# Nanobody variants against a DUF5675 domain-containing protein

Target, from Pseudomonadota (possibly one domain of the protein): MIKLLLETKTIPGVATFGQLFVNGRHFAYSLELEWVNNAKNISCIPAGTYDLRWHSSPKFGMVLALYNLNLGVTLNGNSQRTYVYFHAGNTTADTTGCILLGKSWNPNLWGLDDSDTAIKEFYRLVDNNPGVTLEIKRL

Starting nanobody (VHH): QVQLQESGGGLVQAGGSLRLSCVASGRTIRPILSVWFRQAPGKERKFVAAIMAGNPSYAESVKGRFTISRDNAKNTVHLQMNSLKPEDTAVYYCHSLFQGDPFIYWGKGTQVTVSS

The two are predicted to dock like this:
Amino acid sequence: MIKLLLETKTIPGVATFGQLFVNGRHFAYSLELEWVNNAKNISCIPAGTYDLRWHSSPKFGMVLALYNLNLGVTLNGNSQRTYVYFHAGNTTADTTGCILLGKSWNPNLWGLDDSDTAIKEFYRLVDNNPGVTLEIKRL
Amino acid sequence: QVQLQESGGGLVQAGGSLRLSCVASGRTIRPILSVWFRQAPGKERKFVAAIMAGNPSYAESVKGRFTISRDNAKNTVHLQMNSLKPEDTAVYYCHSLFQGDPFIYWGKGTQVTVSS
């Protein structure tokens, strides 16, 4: 079974920057909102281990959603966080708490480049490895 | 494998200046993102300053006093600290993110002590 690890560092007032590793190898760069106590629409989600579940989003089509009931991150219901996905986007203006992936950094925007390609590659990876989980570390 | 080494700390009187350096050894690959954090005894590690390819960002408590910069020829990131205050006393750590590498690398830290 492959191991997925997202390691991140938050720059306050800017964003949370990270790398996604597959079996210890770099796979993609990541961008999220900064940490604001798991608050809906303004924060990244907590560190921990998440299930990855396919979900049909009206806005994005088929996406991978993060799920951990004990951390309050679910697909629906009254949990603290709902409908948190991996999806395409290059800057934090493109997210309200989801995880963006990119092929490279865009330092002029404090963001990502080529997010569409990175997301498609990640979706293919997970589709080929059903039941894989993701560990998120906040350094 | 890349190792980071912080240097330039020391004892200085309030109002003084220090220049910290963070050198990546074992490689000439420049970091995409470099971050300085600090940790005072018994306190959590706090953000100080970051630079992404020449674009700096600062904690509010150090704006106007500290300047982060990068020397690409020497593969070194600097933190120029002016108008130092006793509350700047901490161990300062450098973190870097390199494109294509599997980890954000850590330094061992350098002590800065500002006396009244």

The target site spans strand residues E7, T8, K9, I11, V14, F17, G18, Q19, Y29 and W105, together with loop residues P12, G13, N106 to G111, and L139. Numbering is sequential along each chain and follows no antibody scheme.

Every structure and binding outcome here comes from computation, with nothing measured. Each variant is made from, and compared with, the parent sequence, meaning the best design so far. The starting nanobody has no reliably modelled position on the target.

## 1. N55S/F103D

N55S/F103D is predicted to bind more weakly. It shortens a polar side chain in CDR2 and replaces a CDR3 aromatic ring with an acid. Neither parent nor variant docks reliably, so contacts cannot explain the difference. The starting sequence remains the parent.

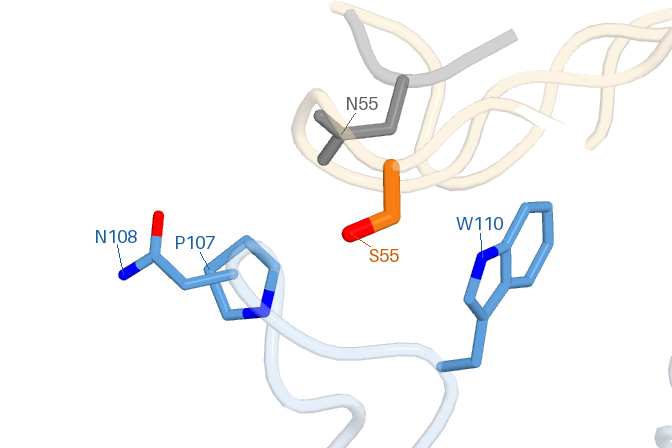
N55S near target P107, N108 and W110, with the old side chain gray, the new one orange and target residues blue. Here and below, any dashes link polar atoms that lie close in one sampled model; the text goes by what most predictions agree on, which may be fewer bonds.

## 2. L33F/N55S/F103Y

With L33F/N55S/F103Y, the modelled interaction gets weaker. Serine again replaces N55, while CDR1 acquires a ring and the CDR3 ring acquires a hydroxyl. Placement on the target stays uncertain, no single change can be blamed, and none is kept.

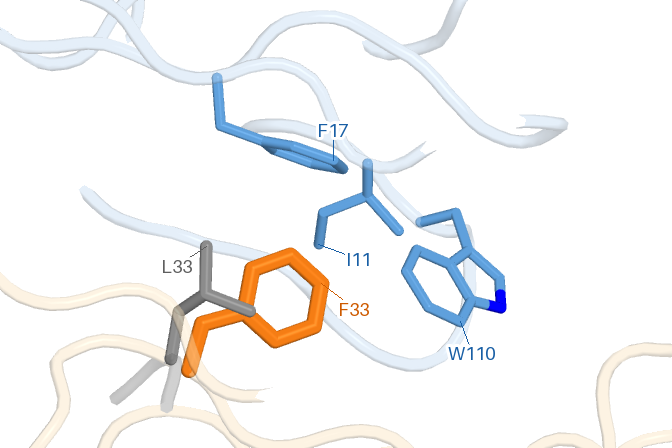
L33F beside target I11, F17 and W110.

## 3. L97F/G100K

L97F/G100K, both in CDR3, gives a predicted gain, and the nanobody now settles into a credible pose. F97 lies against target T8 and K9. K100 makes a backbone hydrogen bond to target Q19 and rests on target H26. A broad ring and the loss of a flexible glycine may help seat the loop along these strands, though their shares are unknown. This becomes the parent sequence.

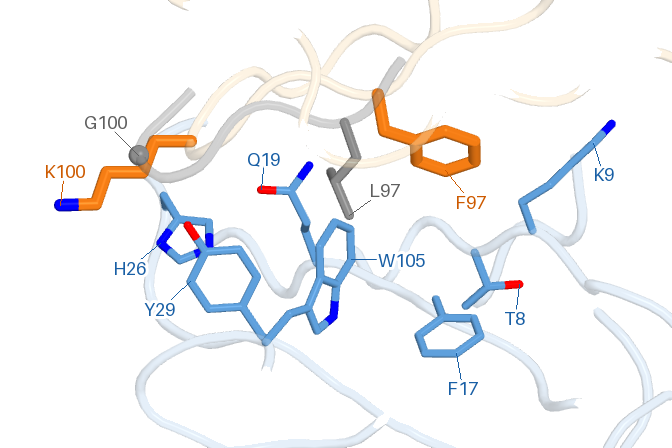
L97F and G100K with target T8, K9, F17, Q19, H26, Y29 and W105.

## 4. N55V

N55V is predicted to bind much more weakly. In the parent, this CDR2 asparagine hydrogen-bonds to the backbone of target P107 and sits against target P107 and W110. With valine, no dependable pose remains. Valine has no polar side-chain group and branches close to the backbone, and either feature could disturb the fit to this target loop. N55 stays.

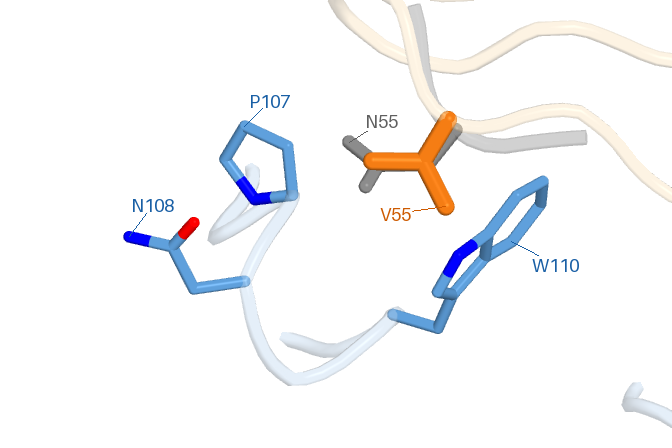
N55V near target P107, N108 and W110.

## 5. D101W/P102F

D101W/P102F brings a large predicted loss. The parent's D101 makes a backbone hydrogen bond to target Q19, and its P102 leans on target F21. The variant cannot be placed with confidence. Adjacent bulky rings, combined with the removal of proline's constraint, may reshape CDR3 unfavorably. Both changes are dropped.

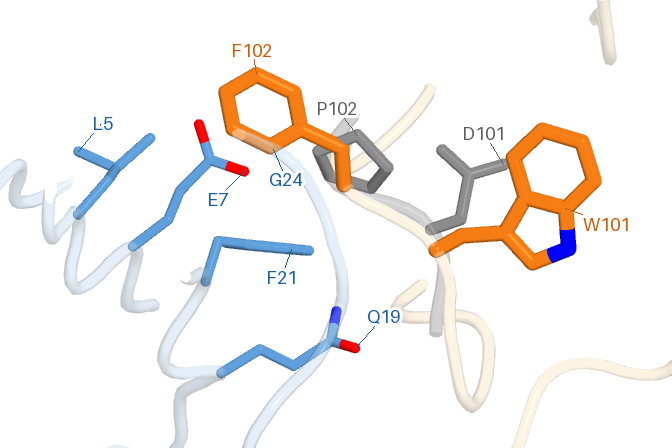
P102F and D101W with target L5, E7, Q19, F21 and G24.

## 6. I32F/P102I

The modelled interaction weakens with I32F/P102I. In CDR1, F32 meets target W105 just as isoleucine does, finding no new partner. In CDR3, I102 gives up proline's contact with target F21 and only grazes target Q19. That lost packing is a plausible cause, but the two changes are not separated. The parent is unchanged.

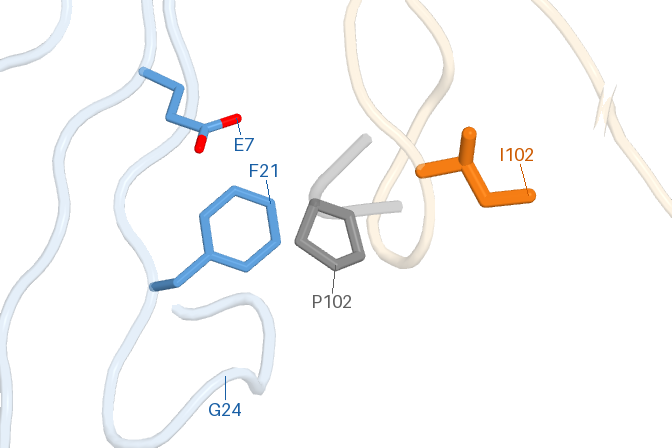
P102I beside target E7, F21 and G24.

## 7. Q99P

Q99P leaves predicted binding about the same. The CDR3 glutamine only brushes target Q19 and Y29, and proline only brushes Y29. In this pose the position appears to contribute little, and the loop seems to tolerate a more rigid residue. The parent keeps Q99.

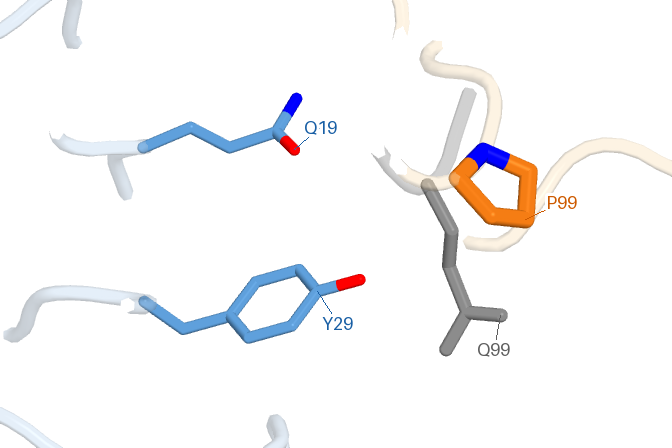
Q99P near target Q19 and Y29.

## 8. L33I/I104D

L33I/I104D is predicted to bind more tightly. In CDR1, I33 keeps leucine's contacts with target I11 and W110 and also reaches target F17, suggesting that its shape suits this hydrophobic patch. In CDR3, I104 lies on target L139, whereas D104 has no consistent partner.

Nearby, binder F103 gains contact with target E7 and T8, including a backbone hydrogen bond to E7. Binder H95 loses its hydrogen bond to target K9, and binder P102 loses its packing on target F21. Either change could drive the improvement, and both pass into the parent sequence.

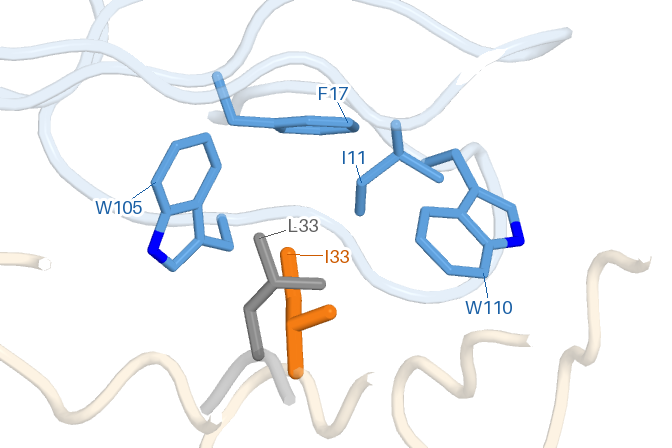
L33I with target I11, F17, W105 and W110.

## 9. S57K

S57K produces a predicted gain. Serine at this CDR2 position contacts target W110, while lysine spans both W110 and target V14. Binder A50 also comes against W110. The benefit probably arises from lysine's long hydrocarbon stem covering nonpolar surface, since no salt bridge appears. K57 is carried forward.

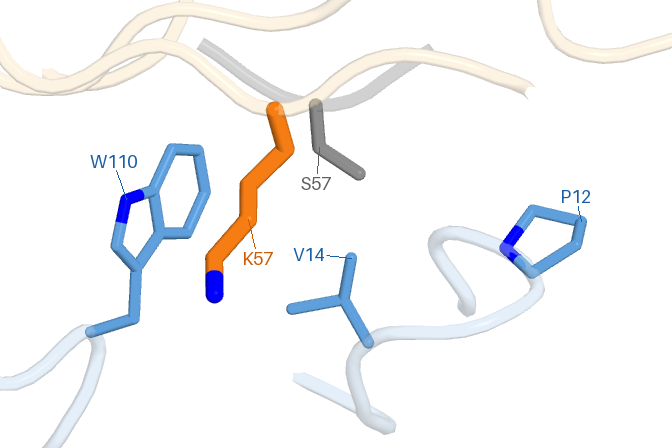
S57K near target P12, V14 and W110.

## 10. I33L/A50Q

With I33L/A50Q, the modelled interaction gets much weaker. The parent's I33 contacts target F17 and W110, and its A50, in CDR2, contacts target I11 and W110. The variant has no trustworthy pose. Earlier parents dock with leucine at 33, which casts suspicion on glutamine: a longer, polar side chain may not fit where alanine meets hydrophobic surface. That is untested alone, and neither change is kept.

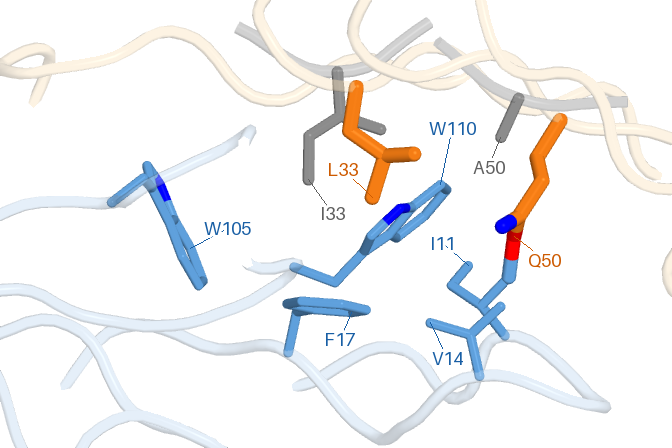
I33L and A50Q with target I11, V14, F17, W105 and W110.

## 11. M52W/D101E

M52W/D101E is predicted to bind more weakly. In CDR2, M52 rests on target P107 and W110. Tryptophan spreads across target F17, W105, N106, L109, W110 and G111, and hydrogen-bonds to the N106 backbone.

In CDR3, however, E101 loses aspartate's backbone hydrogen bond to target Q19, and binder K100 loses its own. Binder A50 also parts from target I11, and binder H95 from target K9. These losses may outweigh the broader CDR2 contact. The parent stands.

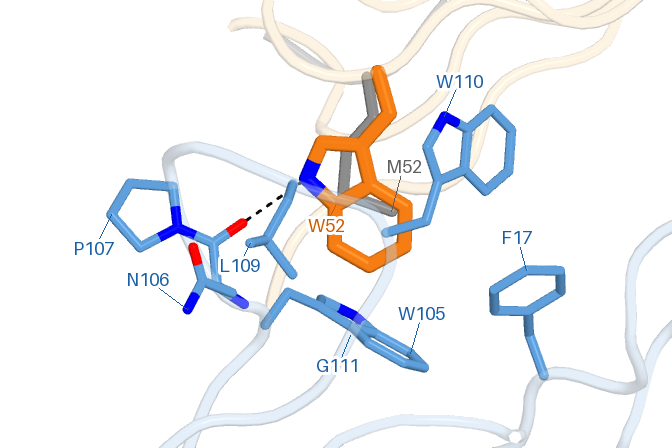
M52W with target F17, W105, N106, P107, L109, W110 and G111.

## 12. M52W/N55V/Q99P

M52W/N55V/Q99P gives a large predicted loss, and the nanobody shifts on the target. W52 again covers the aromatic patch and bonds to the target N106 backbone. V55 retains the backbone hydrogen bond to target W110 and packs against it. P99, replacing a loosely engaged glutamine, lies on target W105 and makes a backbone hydrogen bond to target Q19.

The binder loses the contacts of A50 with target I11 and H95 with target K9, along with the K100 bond to target Q19. Valine is a suspect given variant 4, but is not isolated here. Nothing is carried forward.

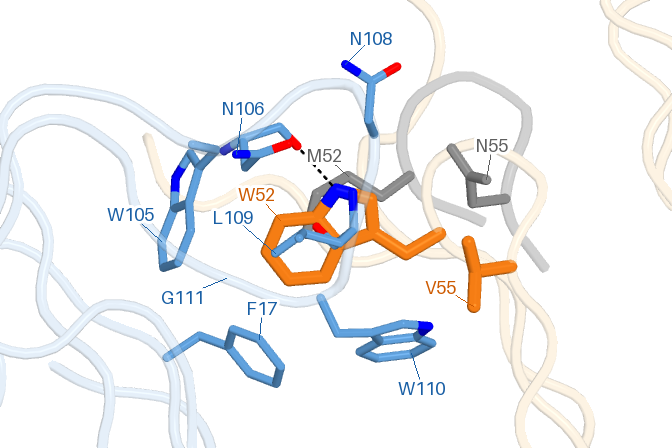
M52W and N55V with target F17, W105, N106, N108, L109, W110 and G111.

## 13. N55V

N55V alone, on the current parent, is predicted to bind much more weakly. Valine preserves the backbone hydrogen bond to target W110 and adds packing on target P107 and W110, while binder A50 loses touch with target I11. These contacts do not account for so large a drop. Together with variant 4, it suggests that asparagine's polarity or backbone preferences matter more than added nonpolar contact. N55 is retained.

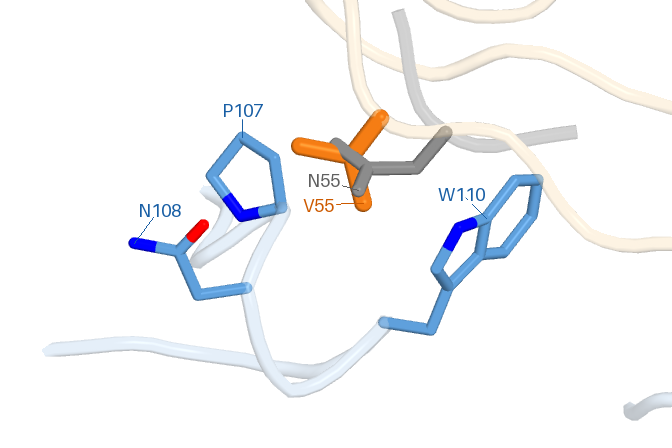
N55V beside target P107, N108 and W110.

## 14. M52W

M52W alone makes the modelled interaction much weaker. Tryptophan trades methionine's contact with target P107 for target F17, W105 and G111, keeps W110, and bonds to the N106 backbone. Framework F47 of the binder also reaches target V14.

Meanwhile, binder A50 leaves target I11, and binder K100 loses both target H26 and its bond to target Q19. With this CDR3, the large ring seems to be accommodated at the expense of contacts elsewhere. The parent keeps M52.

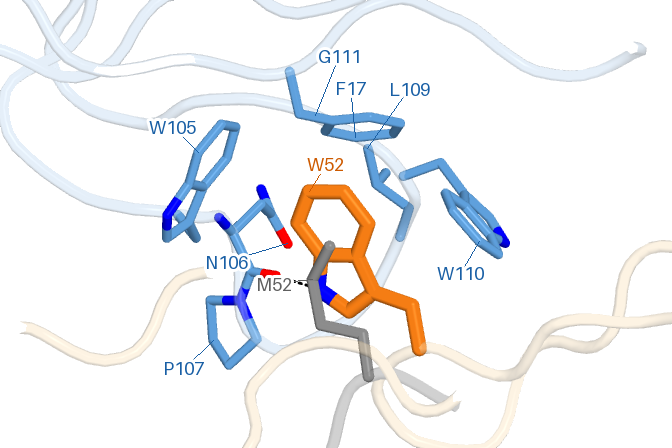
M52W near target F17, W105, N106, P107, L109, W110 and G111.

## 15. M52W/Q99P/P102L

M52W/Q99P/P102L is predicted to bind much more tightly, in a shifted pose. W52 packs against target F17, W105, L109 and W110 and bonds to the N106 backbone. P99 lies on target W105 and makes a backbone hydrogen bond to it. Where P102 only skims target E7, Q19 and F21, L102 settles onto target E7, T8, F17, G18 and Q19, with a backbone hydrogen bond to target K9.

In the binder framework, F37 gains target P12, and F47 moves from target I11 and P12 to G13 and V14. Binder I32 leaves target W105.

M52W alone is a large predicted loss, Q99P is neutral on an earlier parent, and P102L is never tried alone. The changes probably cooperate, with the altered CDR3 supporting a pose that accommodates tryptophan. All three are kept.

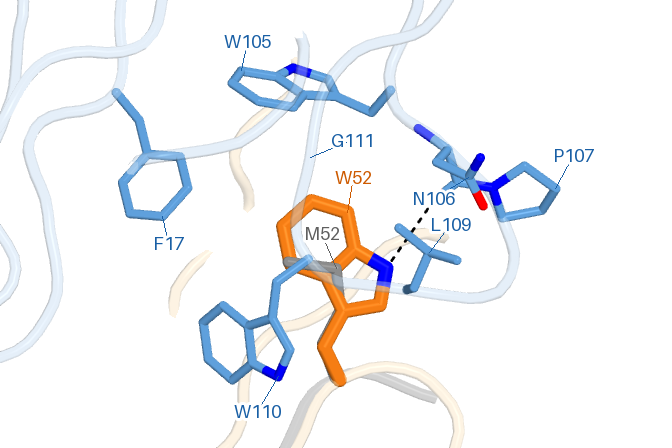
M52W with target F17, W105, N106, P107, L109, W110 and G111, with the old binder laid onto the new pose.

## The resulting design

Variant 15 is the best design overall: QVQLQESGGGLVQAGGSLRLSCVASGRTIRPIISVWFRQAPGKERKFVAAIWAGNPKYAESVKGRFTISRDNAKNTVHLQMNSLKPEDTAVYYCHSFFPKDLFDYWGKGTQVTVSS

It carries L33I/M52W/S57K/L97F/Q99P/G100K/P102L/I104D. It is predicted to bind much more tightly than the start, with a confidently modelled interface.

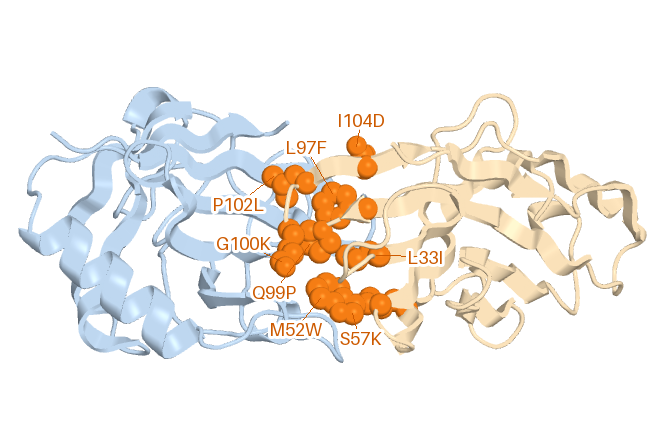
The final complex, with the target pale blue, the binder pale orange and side chains that differ from the start as orange spheres.

## What the predictions favor

The predictions favor nonpolar cover for target I11, F17, W105 and W110. The binder supplies it through branched I33, small A50, aromatic F97 and W52, and the stem of K57, with P31 and V35 assisting. Framework rings F37 and F47 cover target P12 to V14.

Along the target's N106 to W110 loop, they favor hydrogen bonds to the backbone. Binder W52 bonds to target N106, and binder N55 to target N108 and W110.

In CDR3, the favored arrangement puts proline at 99 against target W105 and leucine at 102 across the strands. Binder K100 lies on target Y29 with a backbone bond to Q19. In the final pose, binder D104 forms a salt bridge with target K9, though its separate value is unknown.

Valine at 55 is disfavored, as is tryptophan at 52 without the accompanying CDR3 changes. Glutamine at 50, paired aromatics at 101 and 102, and isoleucine at 102 also warrant caution, though each appears only alongside another change. Extra contact at one position can accompany a predicted loss, so each change is best judged across the whole interface.